Reshaping a minibinder against an RCK N-terminal domain

The surface we are looking at lies across two helical stretches of an RCK N-terminal domain-containing protein from Bacteroidota. It has a hydrophobic middle, with acidic, basic and small polar side chains around the rim. A 94-residue minibinder covered it with a long helix and a neighbouring strand. All the structures and binding outcomes you will meet here were computed, and none was measured.

Here is the target: MKKFEILLVVKSTAPVIEKLKNHNNINIHLANDEEQAIDQMSARNIDIIVYEGSADFSLRNKLKSLKTILRPDAEIVEYDERNLNALPDDLKMAMEKINSKYDGMPKFFEGPELD

And here is the starting binder: NPDAVRVRVSPLEEPPDEPSVRARQEQEEDRPELQLVLVFELLGIRLRIDIEVERLPGMSREEFRRLRNQAVLFLVDALQAFEAAVEEERRRRQ

Co-folded model of the target and the binder:
């Protein structure tokens, strides 16, 4: 079973970790600023980047740019600290999107003549 | 350490059908190398920025980490400047 590599960019980790601790298909890697996010994205093949949607605008823009530069295939999941119950479902949707990129790749049949 | 970071800016011969940004990280166990590539078009000029960051013998992991992060943040600044220029050009045409 493949595990998803999650980068969680948070300053306070405990509530988010508690929500996710019973999910055995993920590995969580932590960062509390852009420098640590670069460290994690550079060292690991991050599949999903998770941060709070109300985080500082500058940090959010930098994380989007970092995703584009370092992990363009990664998905972003923003969460609302006041509605953490939605986070597992949002992660599941991101995982399904990632899986569909690999499983839905078309197969082309090449006939005896190619144009 | 100037030998650890190489930056190349080059024009592209053929335009892509649309603007693109790519970054590719390759890491080999003994000598990690990071290659960052940003391709963008601004005002009819298309540019490719290549940054390679290499951990040289004798370089501490912290020194490599710092150089790597500087290279990444340079590309973040370039990408954000590109996006701002595109938005400004759109406003002028309206």

In each round, a script made one or more replacements in the working design, meaning the best binder so far, and the variant was compared with it.

We began with Leu79→Arg on the binder's helix, where the leucine lay against the target's Ser65 and Thr68. The predicted interface was less stable. No reliable bound arrangement emerged, perhaps because a long, charged side chain fitted poorly where a compact hydrocarbon had rested. We kept the starting design.

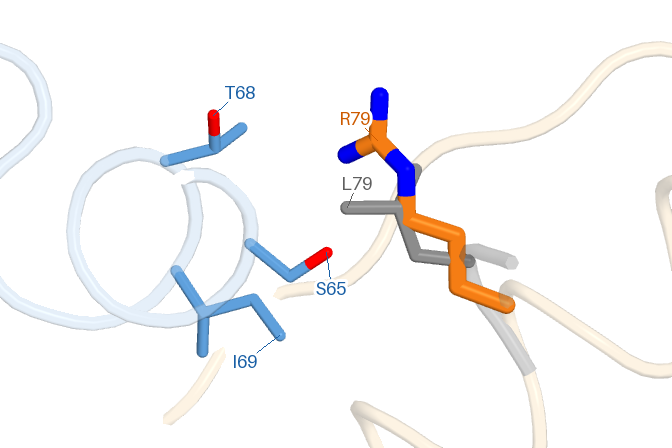
Leu79→Arg beside the target's Ser65, Thr68 and Ile69, with the old side chain gray, the new one orange and target residues blue. These views use one predicted model apiece and draw its polar contacts as dashes; only those that persist from model to model count as bonds in the text.

Round two was Gln27→Glu, at a position on the binder's second strand that had no persistent contact with the target. This variant was predicted to bind about as well as the working design. The glutamate found no partner either, which probably explains the indifference, although the binder's Val76 now reached the target's Lys62. The replacement was not kept.

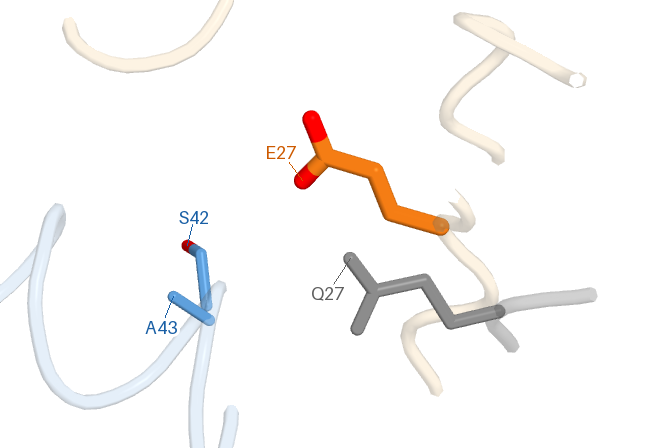
Gln27→Glu near the target's Ser42 and Ala43.

Next came Arg68→Met + Val72→Glu + Leu79→Met, all on the helix. Arg68 had formed a salt bridge with the target's Asp39 and leaned on Ser42, Val72 had sat against Ile38 and Leu70, and Leu79 against Ser65 and Thr68. The complex was expected to form less readily, and the binder could not be placed with confidence. Losing a charge pair and pushing an acid into a hydrophobic patch were both plausible costs, but we could not separate them.

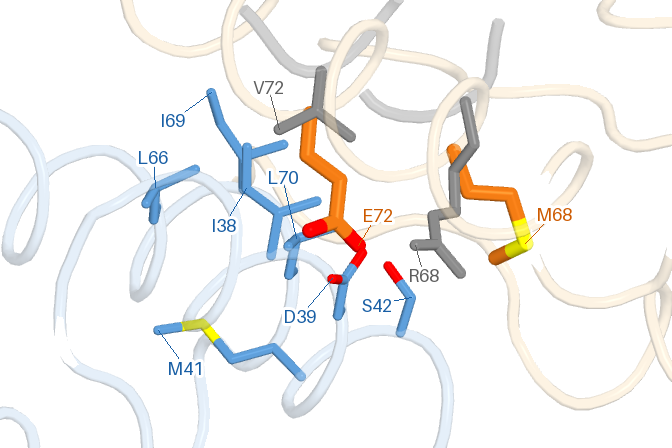
Val72→Glu and Arg68→Met, overlaid on the earlier design's pose, with target residues including Ile38, Asp39, Ser42 and Leu70.

Round four examined Val21→Leu + Leu36→Met + Arg65→Trp. On the strands, Val21 had touched the target's Thr68 and Leu36 had grazed Leu70, while Arg65 on the helix made a second salt bridge to Asp39. Predicted binding was diminished, again without a dependable pose. Tryptophan cannot supply arginine's charge, though either strand replacement might also have contributed.

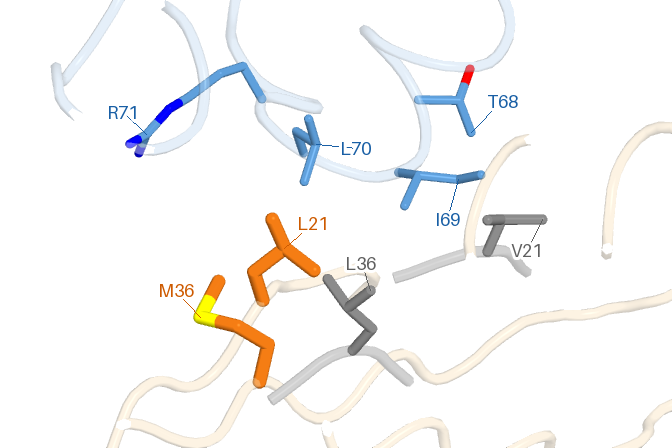
Val21→Leu and Leu36→Met, overlaid on the earlier design's pose, near the target's Thr68, Ile69, Leu70 and Arg71.

Then we had Gln25→Trp + Phe40→His. Gln25, on the second strand, had rested on the target's Ser42 and hydrogen-bonded to its backbone; Phe40, on the third, had no regular contact. The modelled interface became far more stable, and this became the working design. Trp25 gave up the hydrogen bond but spanned Ser42 and Leu70, His40 stayed clear of the target, and the binder's Asn69 gained a hydrogen bond to Asp39. A broad ring covering a hydrophobic side chain is an attractive explanation, but the two replacements shared the credit.

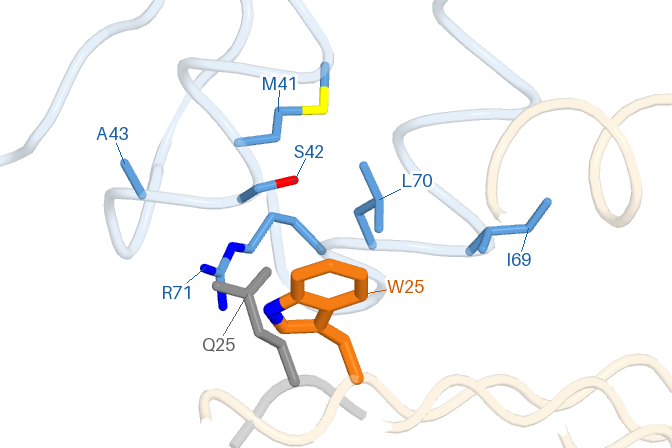
Gln25→Trp among target residues including Met41, Ser42, Leu70 and Arg71.

Round six brought Ala23→Ile + Leu36→Phe + Leu75→Glu. The strand's Ala23 and the helix's Leu75 both lay against the target's Ile69, and Leu36 by now had no lasting contact. The variant was predicted to be a far worse binder, with no trustworthy pose. Added bulk may have crowded Ile69, and glutamate would have offered it a charge in place of a hydrophobic partner.

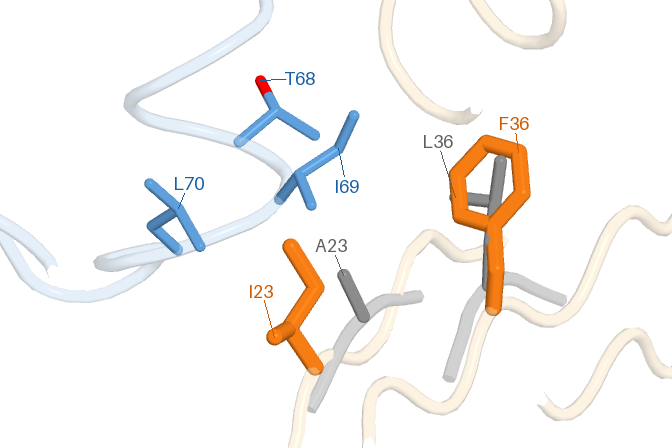
Ala23→Ile and Leu36→Phe, overlaid on the earlier design's pose, beside the target's Thr68, Ile69 and Leu70.

In Ala23→Met + Glu26→Val + Val72→Ile, the alanine had been touching the target's Ile69, the valine Ile38 and Leu70, and the glutamate nothing consistently. The computed complex formed less readily. Met23 and Ile72 kept the same partners and Val26 found none, so the contacts did not explain the loss. Possibly these spaces were already full.

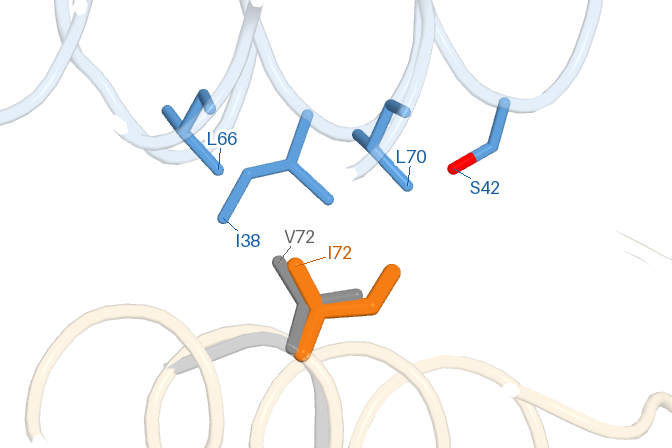
Val72→Ile beside the target's Ile38, Ser42, Leu66 and Leu70.

Round eight looked at Asn69→Leu + Leu79→Trp on the helix. Asn69 had hydrogen-bonded to the target's Glu35 and Asp39 while touching Ile38, and Leu79 now covered Ser65, Thr68 and Ile69. Binding was predicted to weaken. Leu69 lay against Glu35 and Ile38 without those hydrogen bonds, Trp79 lost Ile69, and the binder's Arg68 lost its salt bridge. Extra hydrophobic surface apparently did not make up for the missing interactions.

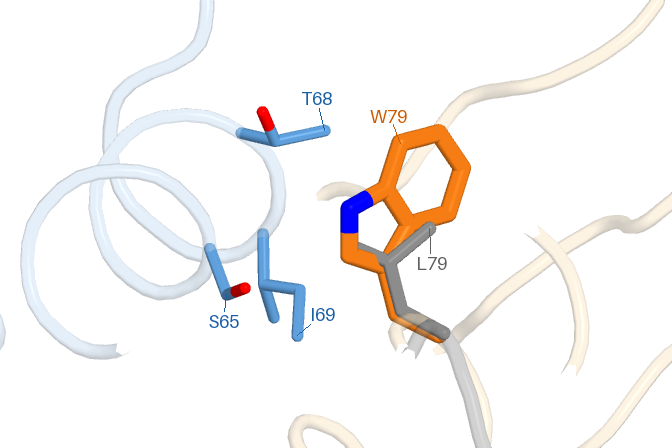
Leu79→Trp beside the target's Ser65, Thr68 and Ile69.

We moved on to Gln27→Glu + Arg68→Gln + Leu73→Lys. In this working design, Gln27 hydrogen-bonded to the target's Arg71 and the Ser42 backbone, Arg68 engaged Asp39 and Ser42, and Leu73 lay on Ile38. The interface was predicted to lose stability. Two new salt bridges appeared, from Glu27 to the target's Arg71 and from Lys73 to its Glu34. But Lys73 also approached the like-charged Lys62, Gln68 lost touch with the target, and the binder's Gln80 lost a hydrogen bond to Ser65. The new charge pairs seem to have been worth less than what was surrendered.

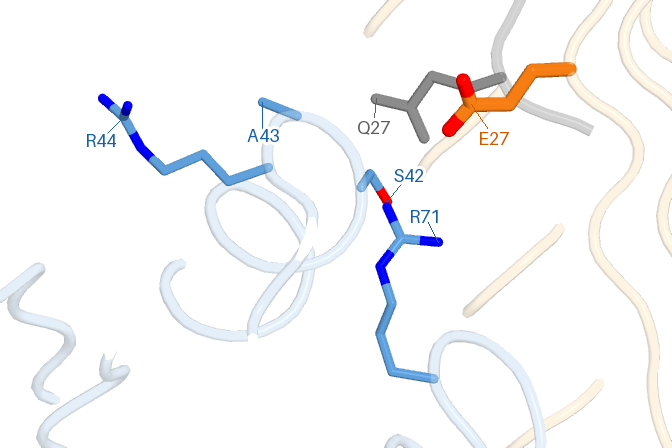
Gln27→Glu near the target's Ser42, Ala43, Arg44 and Arg71.

Round ten paired Arg65→Met + Gln80→Arg, at opposite ends of the helix's binding face. Arg65 had been bridging to the target's Asp39, and Gln80 hydrogen-bonding to Ser65. The result was a worse predicted binder. Met65 only brushed Asp39, and Arg80 only skimmed Asn61, Lys62 and Ser65. Two specific polar interactions had become glancing ones, which was the likely cost.

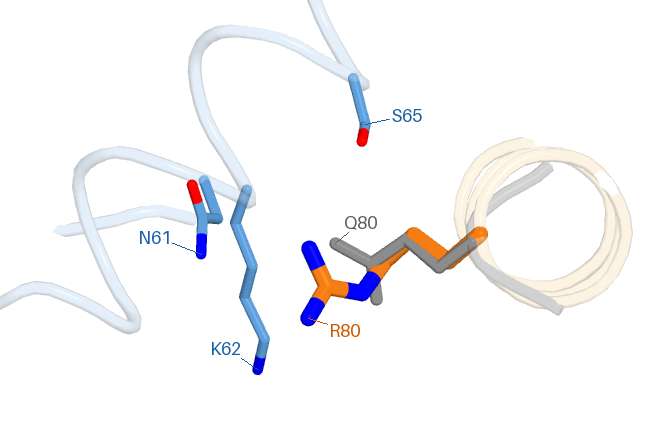
Gln80→Arg near the target's Asn61, Lys62 and Ser65.

Gln80→Glu then changed that hydrogen-bond partner of the target's Ser65 on its own. The complex was expected to form about as readily as before. Glu80 kept the bond and added a salt bridge to Lys62, while the binder's Leu36 and Val76 picked up Ile69 and Lys62, respectively. A charge pair at the rim may earn little because water competes for both partners. Glutamine stayed.

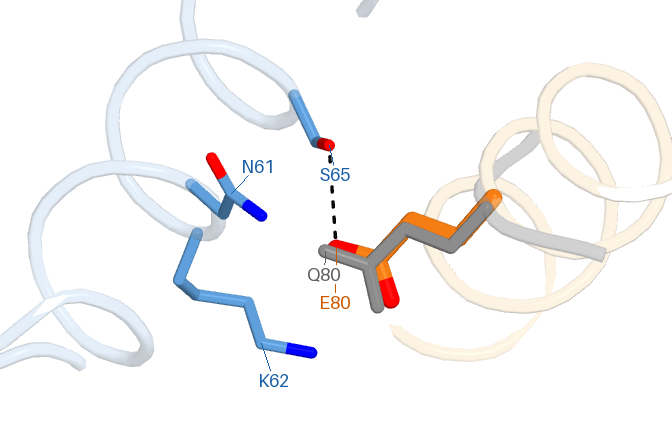
Gln80→Glu near the target's Asn61, Lys62 and Ser65.

Round twelve examined Val21→Phe + Arg65→Gln. The valine had been only just in reach of the target's Thr68, and the arginine paired with Asp39. Modelled binding was diminished. Phe21 settled against Thr68, but Gln65 held no contact. Every variant lacking Arg65 had now fared worse, suggesting that its charge mattered, though it was never replaced alone.

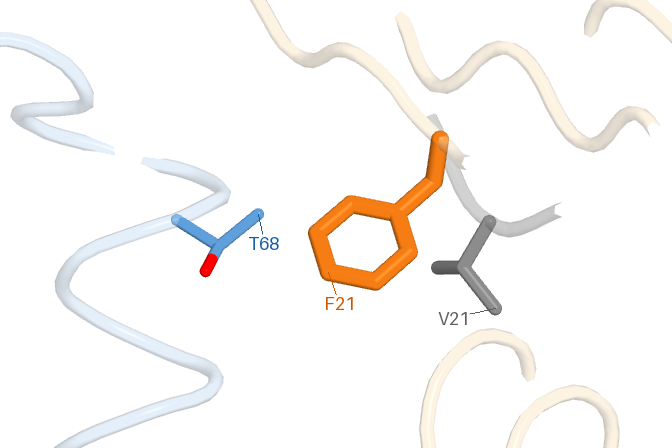
Val21→Phe beside the target's Thr68.

Next was Val7→Ala + Glu54→Arg + Arg90→Glu, on the binder's first strand, fourth strand and helix, where none had a steady hold on the target. The predicted interface was about as stable as before. The new residues made no contacts either, which probably explains why even two charge reversals were tolerated. We did not carry them forward.

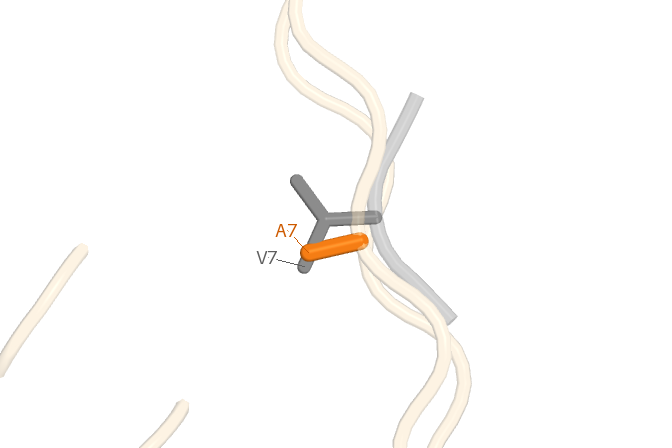
Val7→Ala, with no target residue near enough to be drawn.

Round fourteen tried Ala23→Ser + Gln80→Tyr, replacing residues that had touched the target's Ile69 and hydrogen-bonded to its Ser65, respectively. This variant was computed to be a worse binder. Ser23 stayed on Ile69 and added hydrogen bonds to the backbone of Thr68 and Ile69, while Tyr80 traded Ser65 for packing against Asn61. Burying a hydroxyl may have cost as much as its bonds returned, or the tyrosine may have been responsible.

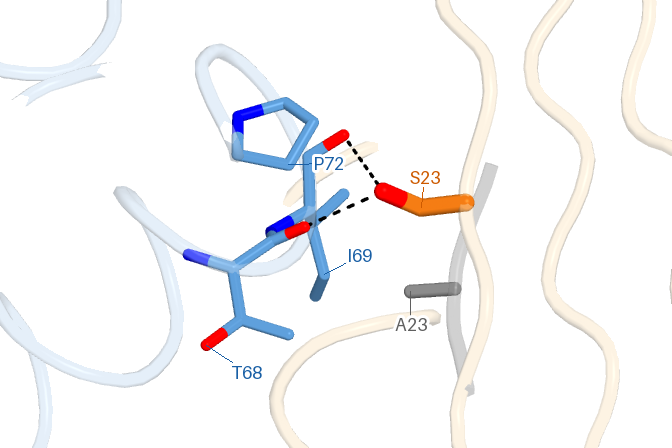
Ala23→Ser near the target's Thr68, Ile69 and Pro72.

Then came Trp25→His, where the tryptophan had been lying across the target's Ser42 and Leu70. The complex was predicted to form more readily, and this became the working design. His25 kept both contacts and added a hydrogen bond to the Leu70 backbone. The binder's Gln27 also bonded to the backbone of Ala43, and its Val76 reached Lys62. A ring that both packed and hydrogen-bonded seemed to suit this spot.

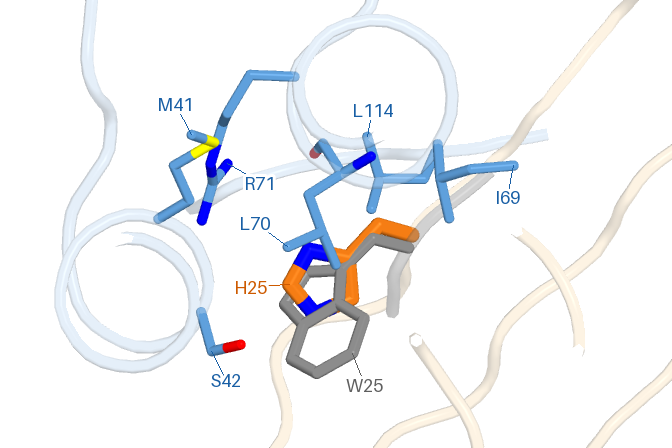
Trp25→His among target residues including Ser42, Leu70 and Arg71.

Round sixteen examined His25→Trp + Leu43→Gly. The histidine had made those contacts with the target's Ser42 and Leu70, while Leu43 sat in a binder loop without a steady target contact. Predicted binding fell sharply. The binder shifted, Trp25 held only Ser42, and Gln27 lost its bonds to Ala43 and Arg71. Since this amounted to the previous working design plus Leu43→Gly, the glycine was the likely source of much of the loss, perhaps by loosening the binder's own structure.

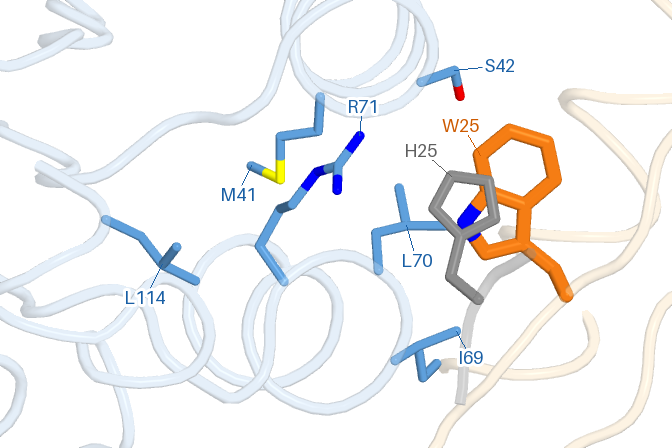
His25→Trp with target residues including Met41, Ser42 and Leu70.

We also had His25→Trp + Glu28→Asp + Pro32→Val. His25 again started against the target's Ser42 and Leu70, bonded to the latter's backbone, and the other two were strand residues with no sustained target contact. The modelled interface was more stable, and this became the working design. Trp25 now covered Ser42, Leu70 and Arg71 and made the backbone hydrogen bond itself, although Gln27 let go of Ala43 and Arg71. Asp28 and Val32 stayed off the target. Tryptophan without them had trailed histidine, so one or both may have helped indirectly, by adjusting how the strands presented the ring.

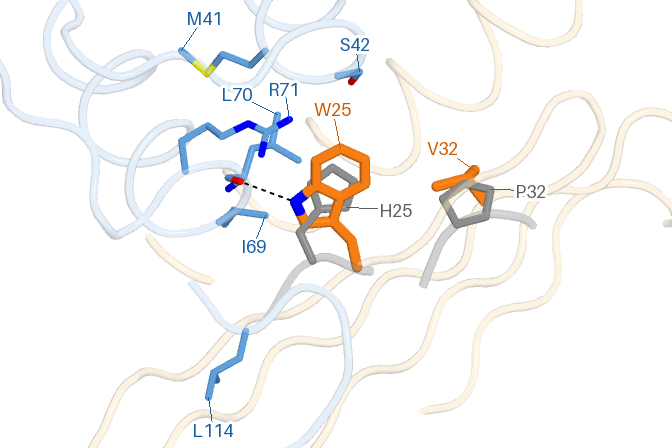
His25→Trp and Pro32→Val, with target residues including Ser42, Leu70 and Arg71.

Round eighteen was Arg68→Asn, at the helix position that paired with the target's Asp39 and leaned on Ser42. The variant was predicted to bind far worse. Asn68 hydrogen-bonded to Ser42, but the salt bridge was gone. With nothing else replaced, this was our clearest sign that the site called for arginine's reach and positive charge.

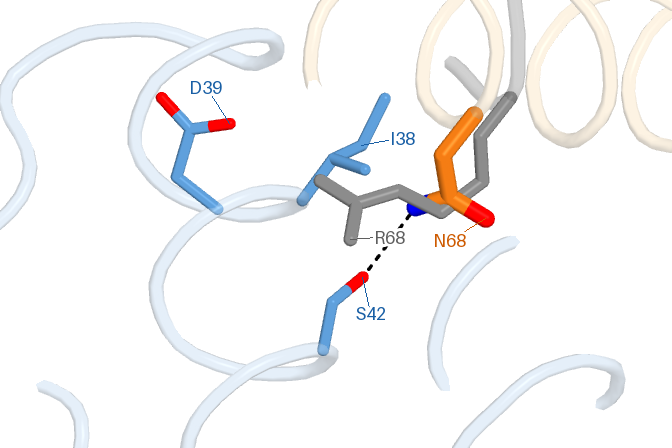
Arg68→Asn beside the target's Ile38, Asp39 and Ser42.

The best design overall was the one from round seventeen, carrying Gln25→Trp + Glu28→Asp + Pro32→Val + Phe40→His relative to the start. It was predicted to bind far better than the starting design, with a confidently modelled interface.

Here is its sequence: NPDAVRVRVSPLEEPPDEPSVRARWEQDEDRVELQLVLVHELLGIRLRIDIEVERLPGMSREEFRRLRNQAVLFLVDALQAFEAAVEEERRRRQ

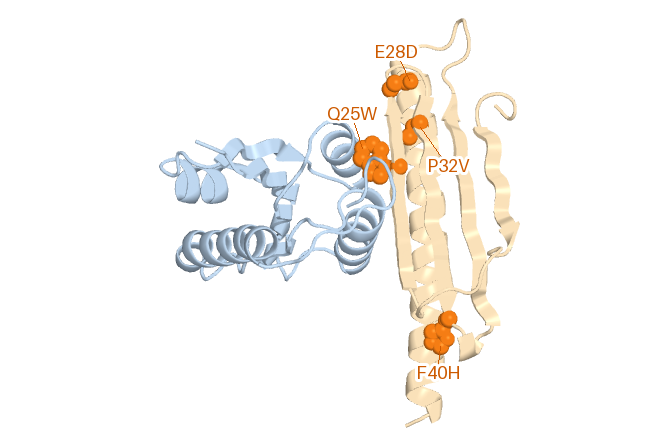
The whole final complex, with the target pale blue, the binder pale orange and side chains that differ from the start as orange spheres.

So what does this target want? The predictions favor a hydrophobic centre of modest side chains, with the binder's Val72, Leu73, Leu75, Val76 and Leu79 covering the target's Ile38, Leu66, Ile69 and Leu70, and the small Ala23 beside Ile69. At the acidic rim, they favor the binder's Arg68 and probably Arg65 facing Asp39, with Asn69 hydrogen-bonding to Glu35 and Asp39. At binder position 25, they favor an aromatic ring, tryptophan or histidine depending on the rest of the design, that lies across Ser42 and Leu70 and can hydrogen-bond to the Leu70 backbone.

They argue against giving up those arginines, putting glycine at binder position 43, or adding charge or bulk to the centre, though much of that evidence came from combined replacements. New salt bridges at the edges brought no predicted gain in any variant that had them.